Minibinder variants against a putative pre-16S rRNA nuclease

The target was the putative pre-16S rRNA nuclease from Candidatus Uhrbacteria.

Target sequence: MTRVLGIDFGTKRLGLAFGDPLTGVAVPIDTVELHGNDPVKVVWGMIERDGYDHVVVGAPSDPTSKLHQAVVAFAKQLRNVSGITVTLVDEHLTTNIADQLAREHGGASHDDSLAAMLIVEEFLHEIASRFTKASRDKSQRSQ

Starting binder sequence: SEMERLVRIEKRLQRRYRRLFIKKRGFDKRASPPRQAEAKRIMDSIEAIFFDQFGKGPTRANLERIAALLDELERALQ

Structure prediction before any mutation:
Amino acid sequence: MTRVLGIDFGTKRLGLAFGDPLTGVAVPIDTVELHGNDPVKVVWGMIERDGYDHVVVGAPSDPTSKLHQAVVAFAKQLRNVSGITVTLVDEHLTTNIADQLAREHGGASHDDSLAAMLIVEEFLHEIASRFTKASRDKSQRSQ
Amino acid sequence: SEMERLVRIEKRLQRRYRRLFIKKRGFDKRASPPRQAEAKRIMDSIEAIFFDQFGKGPTRANLERIAALLDELERALQ
């Protein structure tokens, strides 16, 4: 895994970020307006252009919601056309932080790129913790 | 090692880009469209270098280019 694309999925636009597993840093990218285009085609074009080998998508906590179902369908279709791994992350874990960052910088209550950044950041933190040895416990103590 | 040092530099530059990206949110509310477009052009250039490094690892030359562009971006957001 060398490059991760993070997505805050919406029907009109996609919030985007990339993650570098080598550095552990999530970097936001400008939002993409769909303009009625198929989000699978749009994201696949980004994968081919920019060389992402993993996609992480935020999913609403309620699995019965129409948006959650749309995210699941999107992930399935993207896996089928691209052959890359697509991981879903529960948005409950990142929503409050994204809202706070947006408010602190004069933005709206929701910033799609910042939400995508936090989705990627959580994912990178999760995979890093699986490979961290005992010295990680010393580092986390200082938090 | 030299690669470990370059990775640490890349990490610092990625974090600096992240901060400037967030700063642009407030900048865009107050800046003219030509100024917004100039900042975006610089950001696109930085992102292109990050993407060129995928699968290869950072090089000193690319990190120096990113650092110079980050200085330019910071000035453009003044």
């Amino acid at each position: 895994m060398t490059r991760v694309l993070g997505i805050d999925f919406g029907t009109k636009r996609l919030g985007l970020a990339f993650g570098d597993p080598l550095t552990g840093v999530a970097v936001p990218i400008d939002t993409v307006e769909l303009h009625g285009n198929d989000p699978v085609k749009v994201v696949w074009g980004m994968i081919e252009r920019d060389g992402y080998d993993h996609v992480v998508v935020g999913a609403p906590s309620d699995p019965t919601s129409k948006l959650h179902q749309a995210v699941v369908a999107f992930a399935k279709q993207l896996r089928n056309v691209s052959g890359i791994t697509v991981t879903l992350v529960d948005e409950h874990l990142t929503t409050n932080i994204a809202d706070q960052l947006a408010r602190e910088h004069g933005g709206a209550s929701h910033d799609d790129s910042l939400a995508a950044m936090l989705i990627v950041e959580e994912f990178l933190h999760e995979i890093a913790s699986r490979f961290t040895k005992a010295s990680r416990d010393k580092s986390q103590r200082s938090q | 090692s030299e690669m470990e040092r370059l990775v640490r530099i890349e990490k610092r530059l990625q974090r600096r880009y992240r901060r400037l990206f967030i700063k642009k949110r407030g900048f865009d509310k107050r800046a003219s469209p030509p100024r917004q477009a100039e900042a975006k052009r610089i950001m696109d250039s930085i992102e292109a270098i990050f993407f060129d490094q995928f699968g290869k690892g950072p090089t000193r030359a690319n990190l120096e280019r990113i650092a110079a562009l980050l200085d330019e971006l910071e000035r453009a957001l003044q």

All structures and binding effects described here were computed, not measured.

In round 1, the binder carrying p.Arg15Lys and p.Glu47Asp was predicted to bind far worse than the starting design, the first incumbent. Arg15, in binder helix 1, had contacted target Val25, while Glu47, in helix 2, had grazed target Pro28 and Ile29. Both mutations preserved charge, yet the variant could not be placed reliably, and their effects could not be separated.

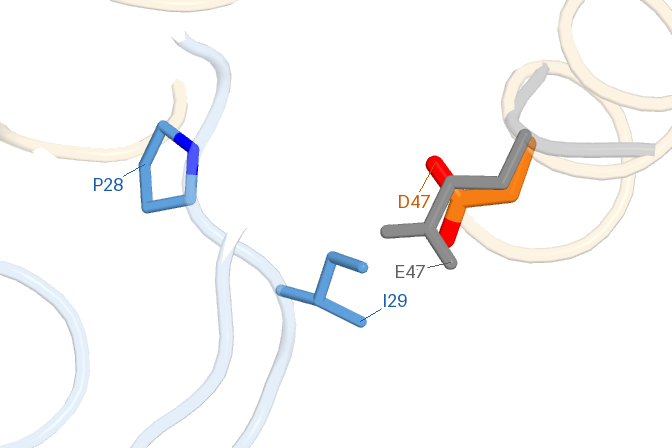
Binder p.Glu47Asp overlaid on the earlier pose, with the old side chain gray, the new one orange, and target Pro28 and Ile29 blue. Dashes in these pictures mark polar contacts in a single prediction; the text counts only contacts that most of the models share.

With p.Phe50Arg and p.Phe51Tyr in round 2, the modelled hold on the target loosened greatly. Both helix 2 phenylalanines had rested against target Phe18, and Phe51 also met target Arg3, Asp50 and Tyr52. No dependable pose emerged, perhaps because this partly aromatic patch accommodated the added polarity poorly.

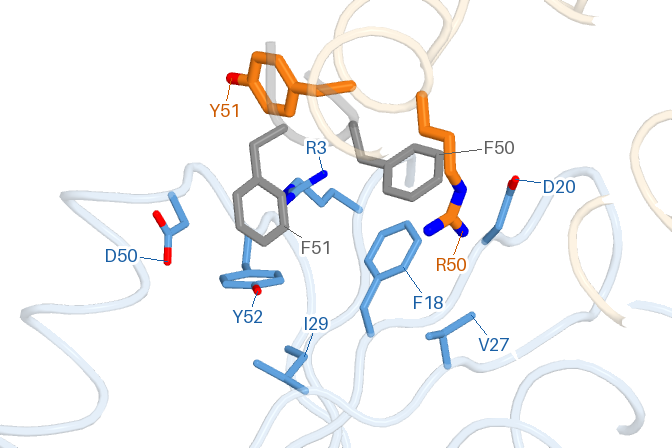
Binder p.Phe50Arg and p.Phe51Tyr with target Arg3, Phe18, Asp50 and Tyr52.

Judged against the incumbent, the p.Phe51Leu and p.Phe54Glu variant of round 3 had a far looser predicted hold. Binder loop residue Phe54 had shared target Arg3 and Phe18 with Phe51. The new contacts were uncertain, but removing both rings plausibly stripped nonpolar cover from that patch.

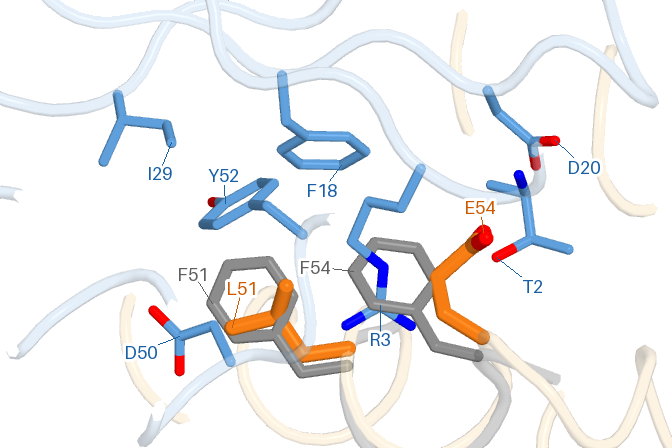
Binder p.Phe51Leu and p.Phe54Glu on the earlier pose, with target Arg3, Phe18 and Tyr52.

In round 4, the computed verdict on p.Phe51Asp was much worse binding. A short carboxylate replaced the ring that had spanned target Arg3, Phe18, Asp50 and Tyr52, and no reliable complex resulted. Lost packing and repulsion from target Asp50 were both possible causes.

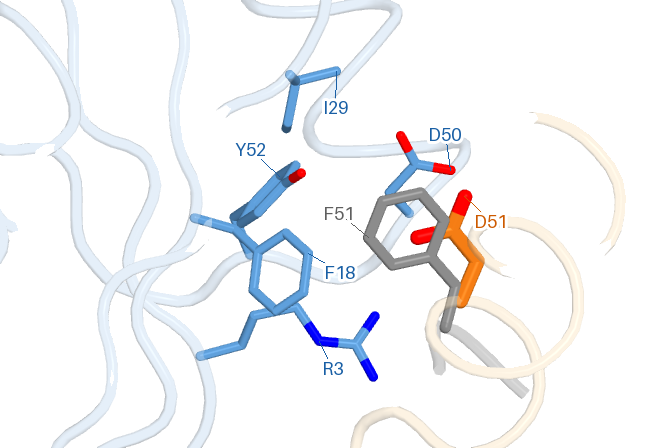
Binder p.Phe51Asp on the earlier pose, with target Arg3, Phe18, Asp50 and Tyr52.

Against the incumbent, the p.Arg15Phe and p.Gln53Asp variant of round 5 lost heavily on predicted affinity. Binder Arg15 had touched target Val25, whereas Gln53, in helix 2, had no consistent partner. The variant's placement was uncertain, and these sparse contacts did not explain so large a loss.

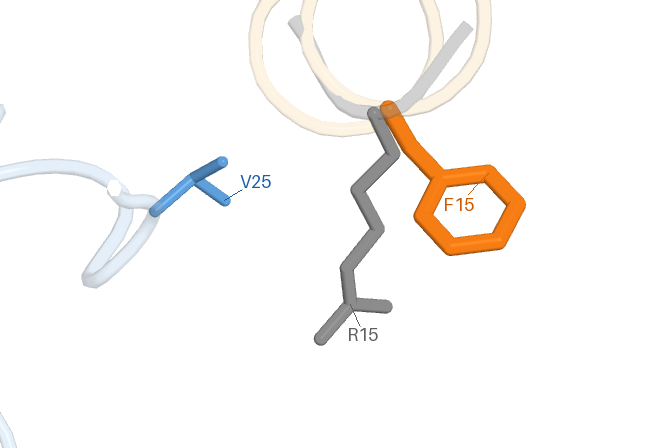
Binder p.Arg15Phe on the earlier pose, with target Val25.

Carrying p.Gln14Lys in round 6, the binder was essentially unchanged in predicted binding, and the incumbent stayed. Gln14, in helix 1, had hydrogen-bonded to target Asp20 and Thr23. Lysine kept the Thr23 bond and the contacts with target Val25 and Val27, formed a salt bridge with Asp20, and bonded to the Val25 backbone. One polar network apparently substituted for another.

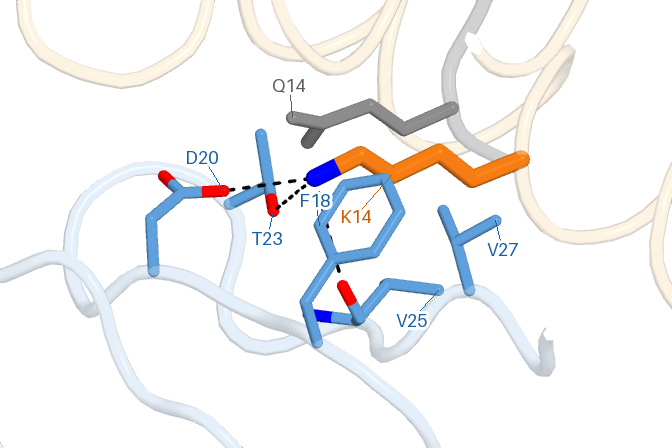
Binder p.Gln14Lys with target Asp20, Thr23, Val25 and Val27.

With p.Phe54Asp in round 7, the predicted hold weakened sharply. The ring that had lain against target Arg3 and Phe18 was gone, and no trustworthy pose remained. Together with round 3, this suggested that an acid was a poor match for this site.

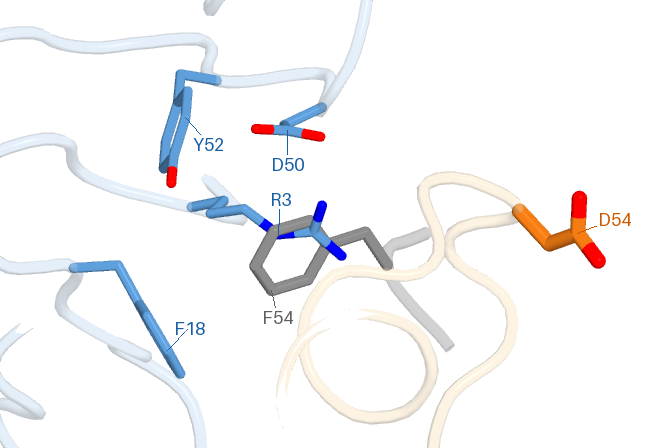
Binder p.Phe54Asp on the earlier pose, with target Arg3 and Phe18.

Relative to the incumbent, the p.Phe21Asp variant of round 8 had a far looser modelled hold. Phe21, in binder helix 1, had covered target Pro28, Ile29 and Ser113. The variant could not be positioned with confidence, probably because a small charged group could not replace that largely hydrophobic contact.

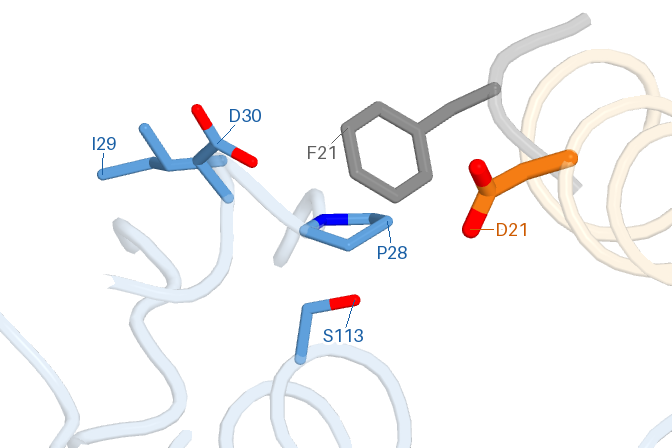
Binder p.Phe21Asp with target Pro28, Ile29, Asp30 and Ser113.

In round 9, the verdict on p.Glu47Asp alone was much worse predicted binding. This mutation was therefore enough to account for round 1, leaving the effect of p.Arg15Lys unknown. The faint contacts of Glu47 with target Pro28 and Ile29 did not explain the loss of a reliable pose, although aspartate's shorter reach and lower helix propensity may have mattered.

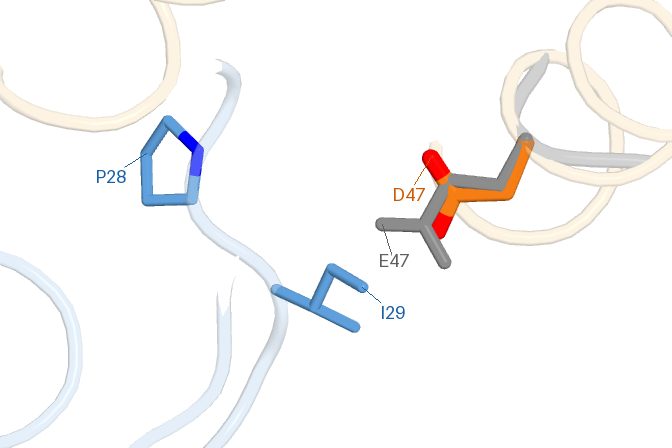
Binder p.Glu47Asp on the earlier pose, with target Pro28 and Ile29.

In round 10, the p.Ser45Ala and p.Phe54Ile variant won by a wide margin on predicted affinity and became the incumbent. Ile54 retained target Arg3 and Phe18 and also reached Asp20. Position 45, in helix 2, made no lasting target contact before or after, though alanine may have stabilized the helix. Elsewhere, binder Val7 gained target Thr23, binder Glu10 gained target Val25, and binder Gln14 hydrogen-bonded to the target Ala26 backbone, while binder Arg25 lost its bonds to target Asp30 and Ser113. Neither mutation could be credited alone.

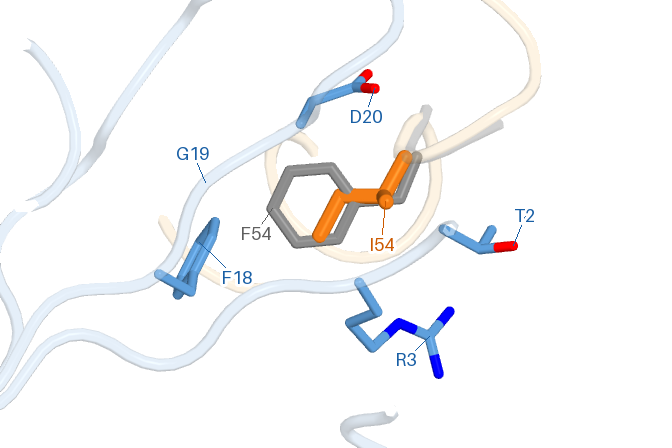
Binder p.Phe54Ile, with the old binder overlaid on the new pose, beside target Arg3, Phe18 and Asp20.

Carrying p.Gln14Phe in round 11, the binder was impaired in predicted binding relative to the new incumbent. The ring spread across target Val25 through Pro28 and Met117, but gave up the hydrogen bond to the Ala26 backbone. Binder Lys11 and Tyr17 also lost target Val25 and Val27, respectively. Since lysine had been tolerated earlier, hydrogen bonding seemed more useful here than broader packing.

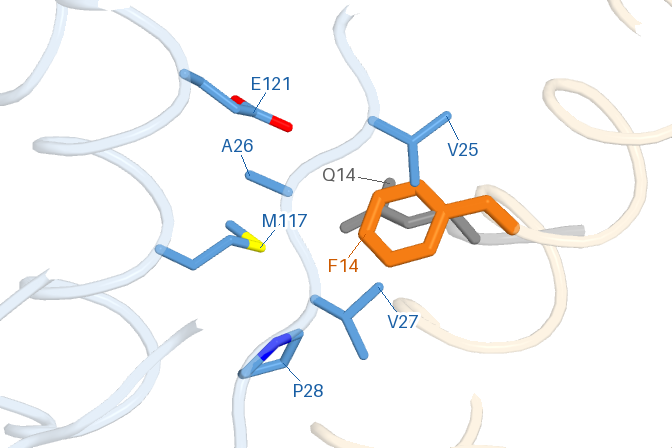
Binder p.Gln14Phe with target Val25, Ala26, Val27, Pro28 and Met117.

With p.Lys11Arg in round 12, the computed hold loosened. This helix 1 position kept target Val25 and added contact with Thr23, including a hydrogen bond to its backbone. However, hydrogen bonds from binder Gln14 to target Ala26 and from binder Gly55 to target Asp20 disappeared, and binder Glu10 approached the like-charged Asp20. These costs may have outweighed the local gain.

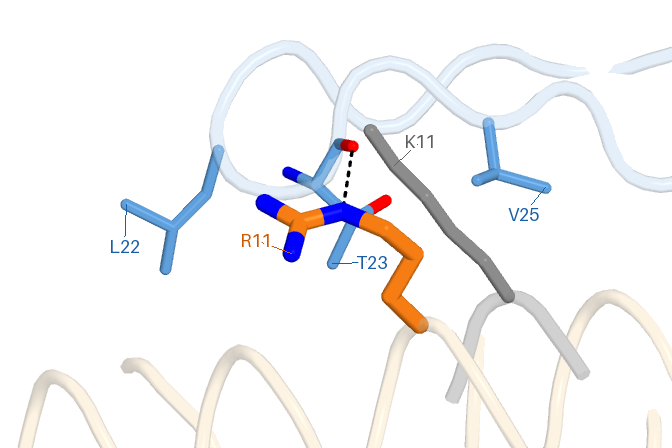
Binder p.Lys11Arg with target Leu22, Thr23 and Val25.

Judged against the incumbent, the p.Tyr17Ile variant of round 13 had a looser predicted hold. The helix 1 tyrosine had leaned on target Val27, whereas isoleucine met Pro28 instead. Binder Gln14 gained a hydrogen bond to target Glu121, but binder Lys11 lost target Val25. Reduced coverage of the two strand valines was a plausible cause.

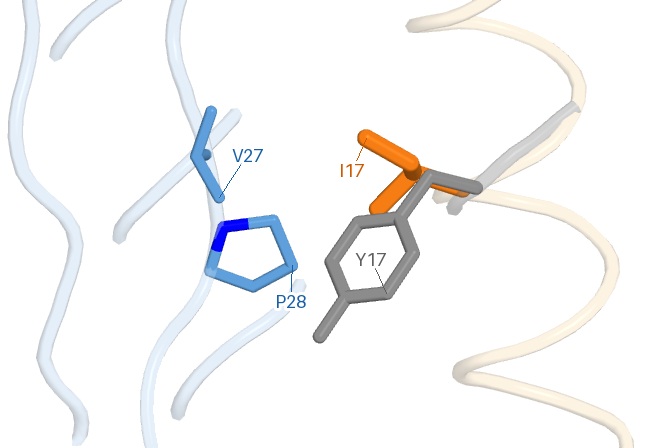
Binder p.Tyr17Ile with target Val27 and Pro28.

In round 14, the modelled verdict on p.Lys40Tyr was much worse binding. Lys40, in helix 2, had formed a salt bridge with target loop residue Asp30, while tyrosine found no stable partner. Binder Ile22 also lost target Leu101. The bridge may have mattered especially because binder Arg25 no longer paired with Asp30.

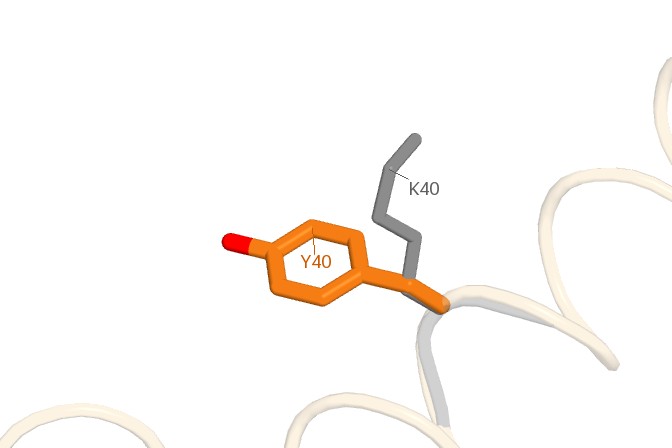
Binder p.Lys40Tyr, with the old binder overlaid on the new pose and no target residue near enough to draw.

Against the incumbent, the p.Glu10Ile and p.Ile54Phe variant of round 15 roughly tied on predicted affinity and was not retained. In helix 1, Ile10 only brushed target Val25, against which glutamate had rested. The restored Phe54 met target Phe18, Gly19 and Asp20 but not Arg3, and binder Lys11 and Ile22 lost target Val25 and Leu101, respectively. Either the mutations offset each other, or Ile54 was not essential to the gain in round 10.

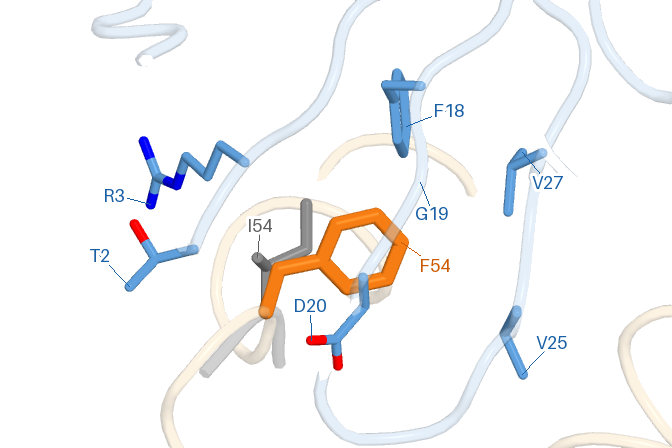
Binder p.Ile54Phe with target Arg3, Phe18, Gly19 and Asp20.

Carrying p.Arg18Val in round 16, the binder was improved in predicted binding and became the incumbent. Arg18, in helix 1, had contacted Met117 and formed a salt bridge with Glu121, both in a target helix. Valine kept only the Met117 contact, so the contacts did not explain the gain. A compact nonpolar side chain may have been less costly to bury and immobilize.

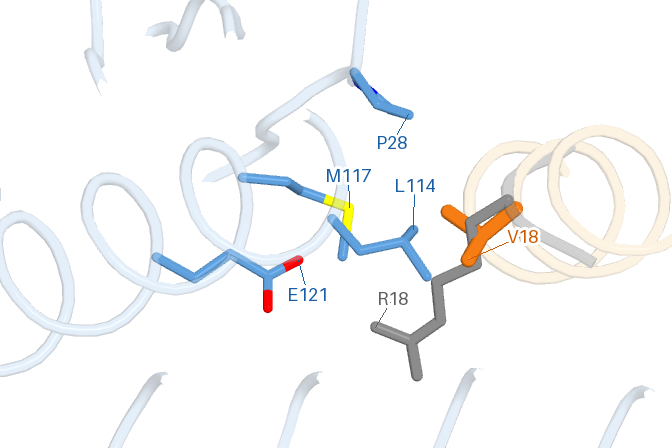
Binder p.Arg18Val with target Pro28, Leu114, Met117 and Glu121.

The best design overall combined p.Arg18Val, p.Ser45Ala and p.Phe54Ile. It had a confidently modelled interface and was predicted to bind far better than the start.

Final binder sequence: SEMERLVRIEKRLQRRYVRLFIKKRGFDKRASPPRQAEAKRIMDAIEAIFFDQIGKGPTRANLERIAALLDELERALQ

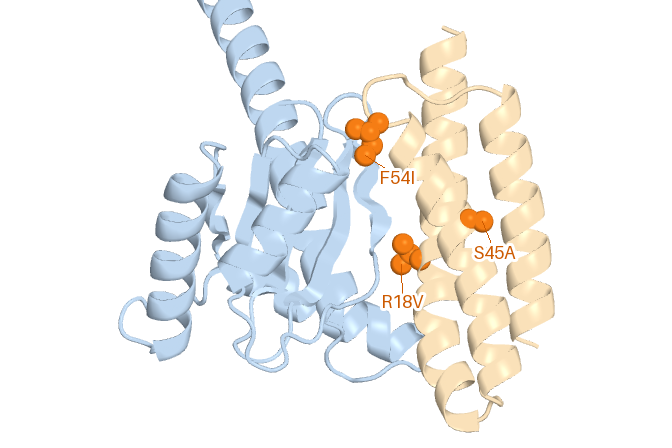
The final complex, with the target pale blue, the binder pale orange, and side chains differing from the start as orange spheres.

Overall, the predictions favored hydrophobic cover of two target patches: binder Phe50, Phe51 and isoleucine or phenylalanine at 54 around target Phe18, and binder Tyr17 and Phe21 along target Val27 to Ile29. They also favored a hydrogen-bond donor at binder position 14, Lys11 beside target Val25, Lys40 opposite target Asp30, and valine over arginine at 18, beside target Met117. Binder Ala45 was supported only in combination. The predictions disfavored aspartate at binder positions 21, 47, 51 and 54, as well as Arg11, Phe14, Ile17 and Tyr40, and did not reward extra contacts that came at the expense of existing hydrogen bonds.